The target is a secretion protein from Microvirgula, possibly a single domain of it: MNTTPIDTVTPFLAAHGIIAGTACLGRSDVVIGRRICLPALVLVYRQEGGELIVCDLAAGVQGGAVRAFLQLVRMLAAGVPQLQRIRGLFLERASDPALSRARARLARILEVKGACWQPVAGDDWLVYTLPGKGPDQCR

The starting binder is a nanobody, numbered sequentially along its chain: EVQLVESGGGLVQPGGSLRLSCAASGGTSSSPIWGWFRQAPGKEREFVAAIHWVLGITAYADSVKGRFTISADNSKNTAYLQMNSLKPEDTAVYYCAKQSLIGYDDWGQGTLVTVSS

Every structure and binding effect described here was computed, and none was measured.

## Trial 1: Positions 29 and 31

The Ser29→Arg/Ser31→Thr variant, modelled with the target, seemingly bound about as well as the starting design. Both CDR1 serines had only grazed the target. Arg29 formed a salt bridge with target Asp123, while Thr31 stayed marginal and binder Leu55 lost contact with target Trp125. The starting design remained the template, the best design so far and the base for each new swap.

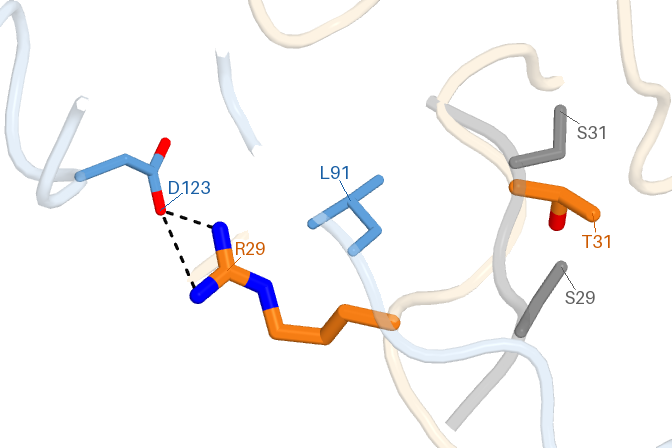
Ser29→Arg/Ser31→Thr near target Leu91 and Asp123, with the old binder laid onto the new pose, old side chains gray, new ones orange and target residues blue. Dashes in these pictures mark polar contacts in a single prediction; the text counts only contacts that most of the models share.

## Trial 2: Position 50

The call for Ala50→Tyr was that predicted binding went down. Ala50, in CDR2, had rested against target Leu25, and with tyrosine the binder could not be placed reliably. A spot that fitted a methyl group probably lacked room for a ring.

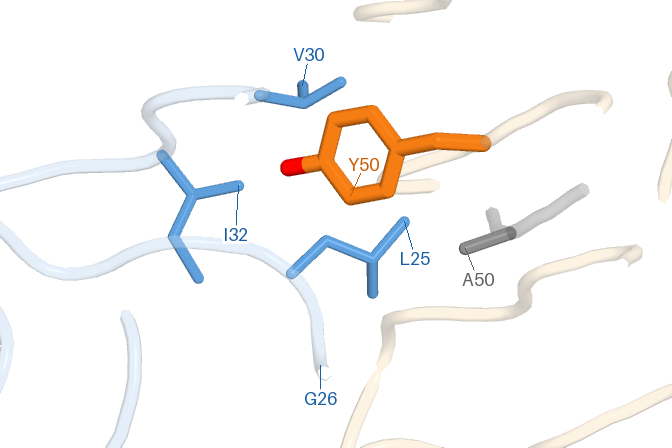
Ala50→Tyr beside target Leu25, Gly26, Val30 and Ile32.

## Trial 3: Position 28

For Thr28→Arg, the computed verdict was inconsequential. Thr28, in CDR1, had skimmed the target loop around Glu92. The arginine reached target Asp123 for a salt bridge and hydrogen-bonded to the neighbouring Gly122 backbone. However, the binder shifted, and its Leu55 and Leu101 traded old packing partners for new ones. Again, a bridge to Asp123 brought no net gain, and the template stood.

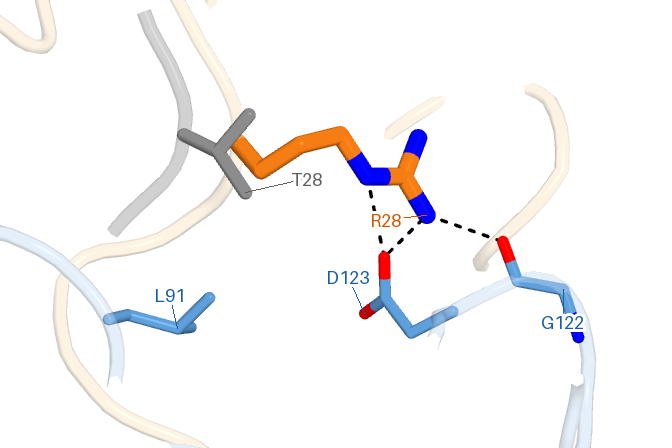
Thr28→Arg with target Leu91, Gly122 and Asp123, the old binder laid onto the new pose.

## Trial 4: Position 58

Modelled in the complex, Thr58→Leu seemed no different as a binder and was not kept. Either side chain at this CDR2 position only brushed target Leu25 and Val30, so the added hydrocarbon apparently had little to bury itself against.

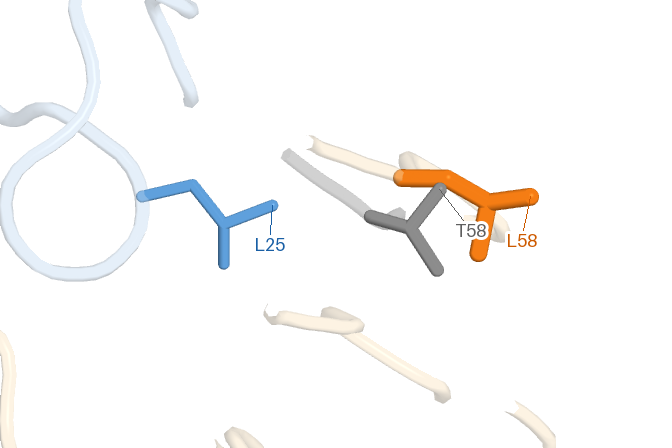
Thr58→Leu near target Leu25.

## Trial 5: Position 54

With Val54→Gly, predicted binding rose sharply, and this became the template. Val54, in CDR2, had leaned on target Trp125, whereas glycine hardly touched it. Its neighbours gained instead: binder Leu55 added packing against target Ile32 and Ile53, and binder Pro32 reached target Leu89. Removing the branched side chain probably let the loop settle closer, perhaps helped by glycine's wider range of backbone angles.

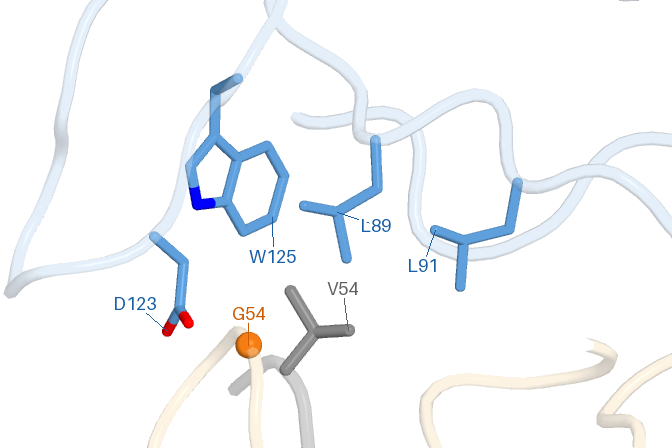
Val54→Gly among target Leu89, Leu91, Asp123 and Trp125.

## Trial 6: Positions 55 and 59

The predicted verdict on Leu55→Trp/Ala59→Val was highly detrimental. In CDR2, Leu55 had nestled among target Ile32, Ile53 and Trp125, and Ala59 against target Leu25 and Val30. The variant had no dependable binding pose. Both swaps added bulk at occupied sites, so either could have caused crowding.

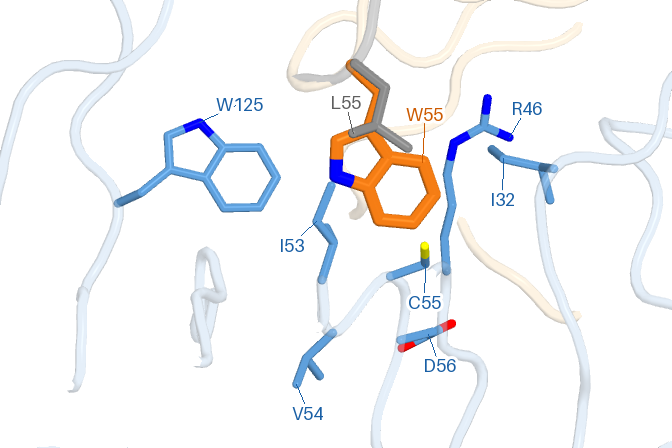
Leu55→Trp laid onto the earlier design's pose, with target Ile32, Arg46, Ile53, Cys55 and Trp125.

## Trial 7: Position 31

The modelled Ser31→Met variant appeared to be a weaker binder. Ser31 had made glancing contact with target Leu91, and methionine found no stable partner. Next door, binder Pro32 lost its packing on target Leu89 and Leu91, suggesting that the long side chain unsettled CDR1.

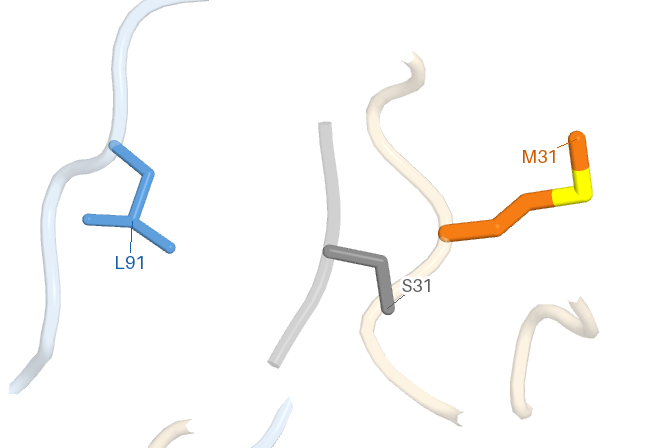
Ser31→Met near target Leu91.

## Trial 8: Position 57

For Ile57→Trp, expected binding fell steeply. Ile57, in CDR2, had lain against target Leu25, and tryptophan left the complex without a trustworthy pose. As at binder position 50, this hydrophobic patch seemed unable to accommodate a large ring.

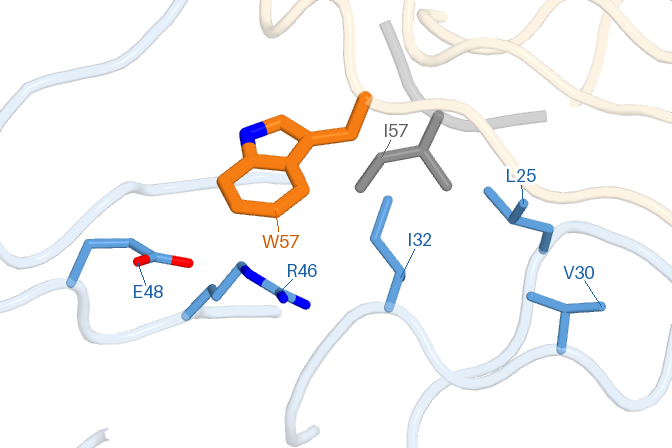
Ile57→Trp with target Leu25, Val30, Ile32, Arg46 and Glu48.

## Trial 9: Positions 54 and 55

Gly54→Ser/Leu55→Val was computed to be detrimental. Ser54 gained packing on target Leu89, but binder Pro32 lost its own contact there. The shorter Val55 gave up leucine's close fit with target Ile32, Ile53 and Trp125. Lost hydrophobic burial was a plausible cause, although the serine may also have contributed.

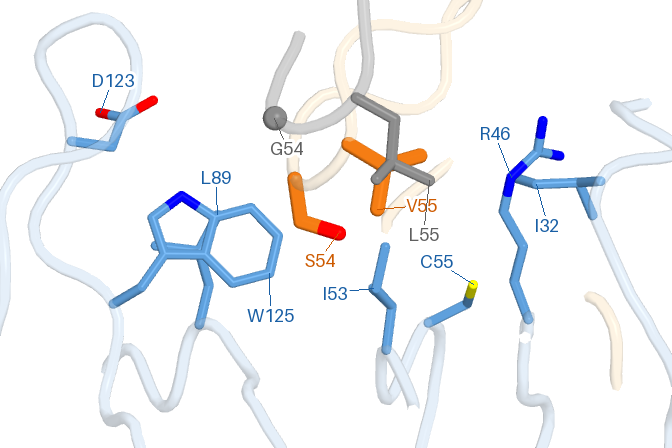
Gly54→Ser/Leu55→Val with target Ile32, Ile53, Cys55, Leu89 and Trp125.

## Trial 10: Positions 51 and 106

In the model, Ile51→Leu/Asp106→Glu looked like a far weaker binder. CDR2 position 51 stayed at the fringe of target Leu25. In CDR3, Asp106 had formed a salt bridge with target Arg93, but glutamate merely grazed target Ser95. The same charge on a longer arm did not preserve the pairing. That may explain the drop, though an effect of Leu51 on the binder's own packing could not be excluded.

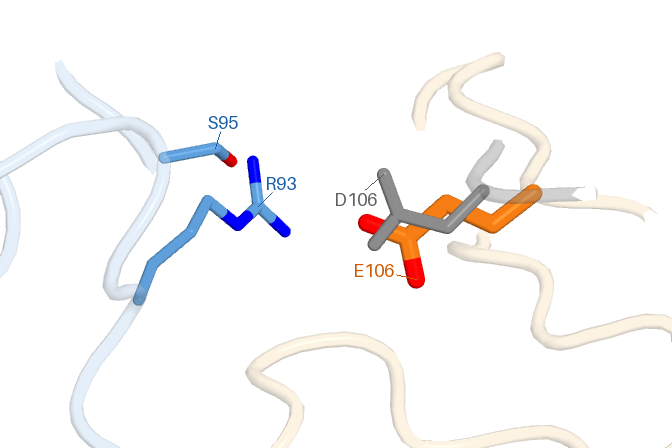
Asp106→Glu near target Arg93 and Ser95.

## Trial 11: Position 58

The prediction for Thr58→Val was that binding stayed flat, so the template was unchanged. Replacing the hydroxyl with a methyl left the same faint contact with target Leu25 and Val30. Together with the earlier leucine, this marked the position as peripheral.

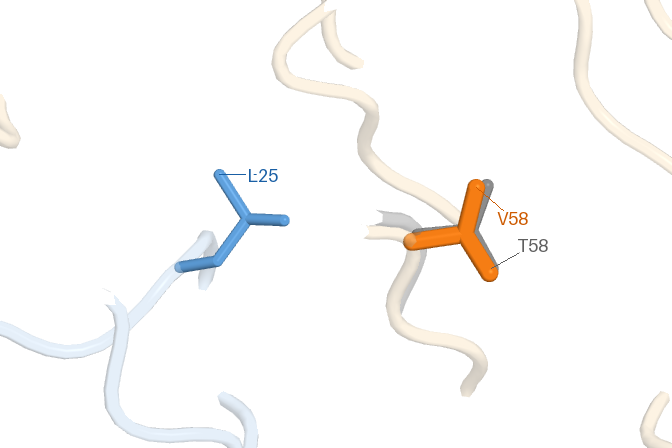
Thr58→Val near target Leu25.

## Trial 12: Positions 29 and 30

The computed verdict on Ser29→Asp/Ser30→Gly was beneficial, and both swaps entered the template. Ser29 had hydrogen-bonded to the backbone of target Glu92, while Ser30 had contributed little. Now the Asp29 backbone bonded to target Arg93, and the Gly30 backbone to target Arg103 and the Glu92 backbone. Binder Thr28 added hydrogen bonds to the same target loop. The pair seemingly let CDR1 lie closely along that loop, though neither swap was tested alone.

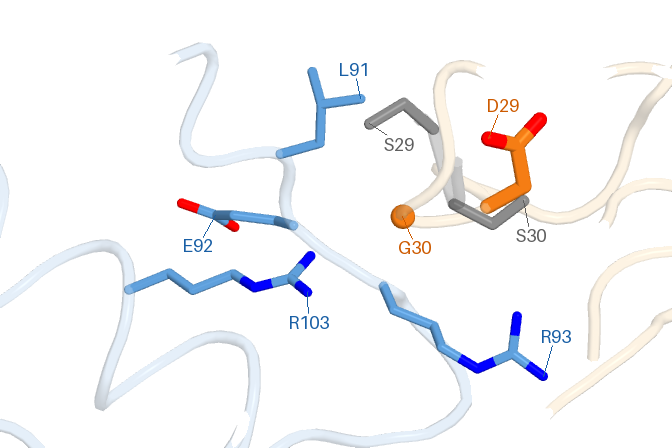
Ser29→Asp/Ser30→Gly with target Leu91, Glu92, Arg93 and Arg103.

## Trial 13: Position 52

Modelled with the target, His52→Tyr seemed a stronger binder and became the template. This CDR2 histidine had packed against target Ile32. Tyrosine kept that contact, added target Cys55 and hydrogen-bonded to its backbone, a good use of a longer ring with a polar tip. CDR1 also adjusted, giving up some hydrogen bonds while binder Asp29 gained a salt bridge with target Arg93.

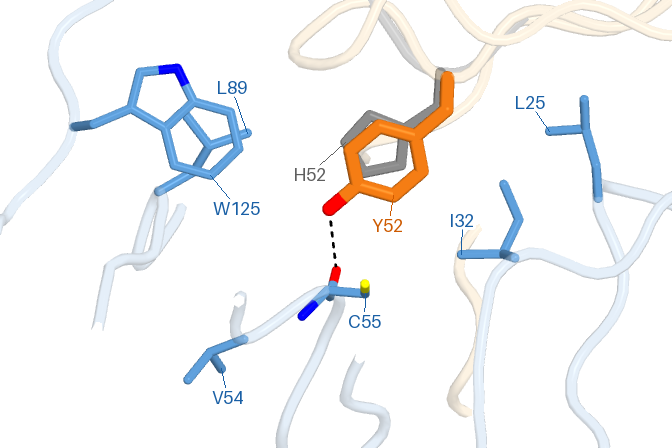
His52→Tyr among target Leu25, Ile32, Val54, Cys55, Leu89 and Trp125.

## Trial 14: Position 101

The call for Leu101→Ile was a large fall in predicted binding. This CDR3 residue kept its backbone hydrogen bonds to target Arg35 and Asp56 and its contact with target Val44. Its packing, however, moved from target Cys55 and Asp56 to Ile32, and binder Asp29 lost its bridge to target Arg93. Branching nearer the backbone may have altered how the whole binder sat.

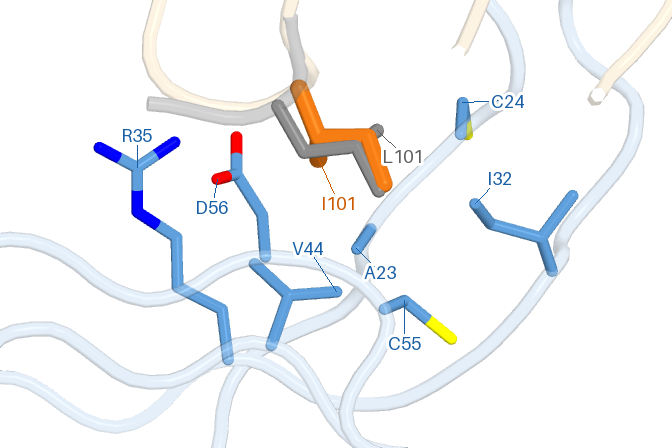
Leu101→Ile with target Ile32, Arg35, Val44, Cys55 and Asp56.

## Trial 15: Positions 54 and 59

Gly54→His/Ala59→Glu was predicted to be strongly detrimental. Unlike glycine, His54 packed against target Leu89, Asp123 and Trp125, and it hydrogen-bonded to Asp123. Glu59 exchanged alanine's contact with target Leu25 for Ser28, while keeping a charge beside hydrophobic Val30. Binder Asp29 again lost its salt bridge. Either bulk at 54 or charge at 59 could have been responsible.

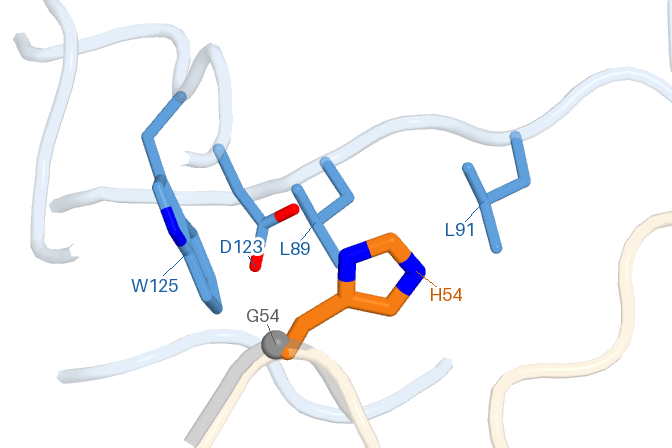
Gly54→His among target Leu89, Leu91, Asp123 and Trp125.

## Trial 16: Position 54

The Gly54→Asn variant seemingly bound more weakly in the model. Asparagine filled the space beside target Leu89, Asp123 and Trp125, yet binder Asp29 lost its bridge to target Arg93 and contacts with Ser95. This single swap supported the inference that a side chain at 54 gained local contact at the expense of the fit elsewhere.

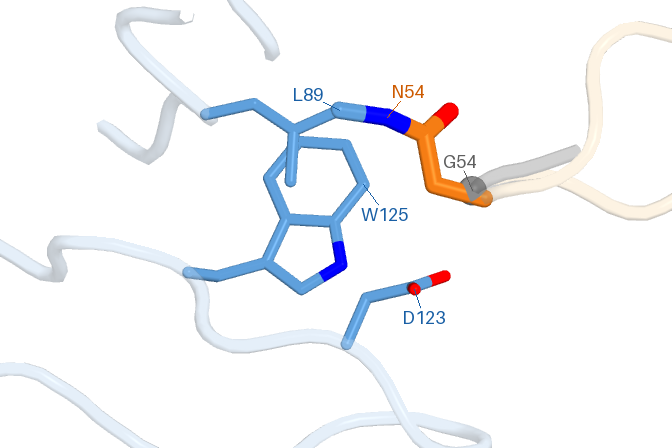
Gly54→Asn beside target Leu89, Asp123 and Trp125.

## Trial 17: Positions 29 and 99

With Asp29→Asn/Gln99→Ser, computed binding went down. Asp29 had held target Arg93, Ala94 and Ser95 through a salt bridge and hydrogen bonds, whereas neutral asparagine made only a backbone bond to Arg93. In CDR3, Gln99 had brushed target Gly26 and Arg27, and serine made no lasting contact. The missing charge was the likelier cause, although it was not isolated.

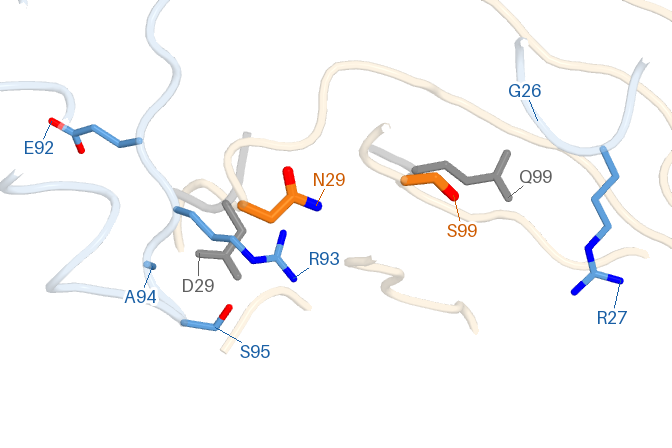
Asp29→Asn/Gln99→Ser with target Gly26, Arg27, Glu92, Arg93, Ala94 and Ser95.

## What the predictions favor

The best design was the template from trial 13, carrying Ser29→Asp/Ser30→Gly/His52→Tyr/Val54→Gly. It was predicted to bind far better than the starting design, with a confidently modelled interface.

Its sequence was: EVQLVESGGGLVQPGGSLRLSCAASGGTDGSPIWGWFRQAPGKEREFVAAIYWGLGITAYADSVKGRFTISADNSKNTAYLQMNSLKPEDTAVYYCAKQSLIGYDDWGQGTLVTVSS

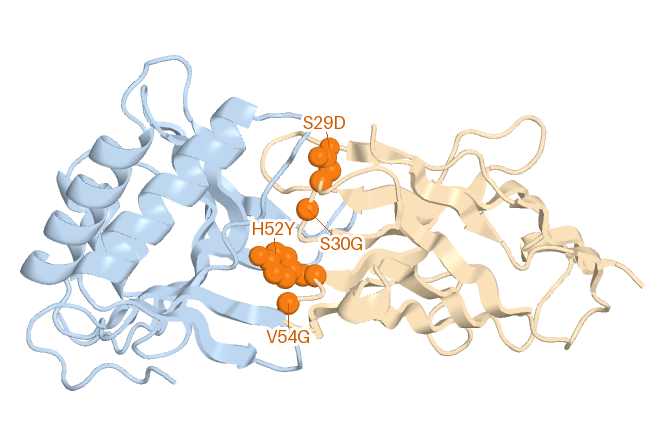
The final complex, with the target pale blue, the binder pale orange and side chains that differ from the start as orange spheres.

Against the target's hydrophobic strands and adjoining loop, the predictions favored closely sized side chains. Binder Leu55 met target Ile53 and Trp125, binder Ile57 met target Ile32, and binder Leu101 met target Val44 and Cys55. Small binder alanines at 50 and 59 suited target Leu25. Tyrosine fitted at binder position 52, where it could both pack and reach the target backbone, while position 54 did best as glycine.

Around the target's arginines, the predictions favored aspartates. Binder Asp29 and Asp106 both paired with target Arg93, and binder Asp105, never varied, paired with target Arg27. Binder Gly30 supplied backbone hydrogen bonds to target Glu92 and Arg93.

The predictions argued against large rings at binder positions 50 and 57, methionine at 31, added side chains at 54 and even isoleucine at 101. Paired swaps also cast doubt on resizing Leu55 or Ala59, lengthening Asp106 and neutralizing Asp29. Arginines aimed at target Asp123 and hydrophobic swaps at binder position 58 offered no predicted gain. Overall, the models favored side chains that let CDR1, CDR2 and CDR3 all sit against the target together.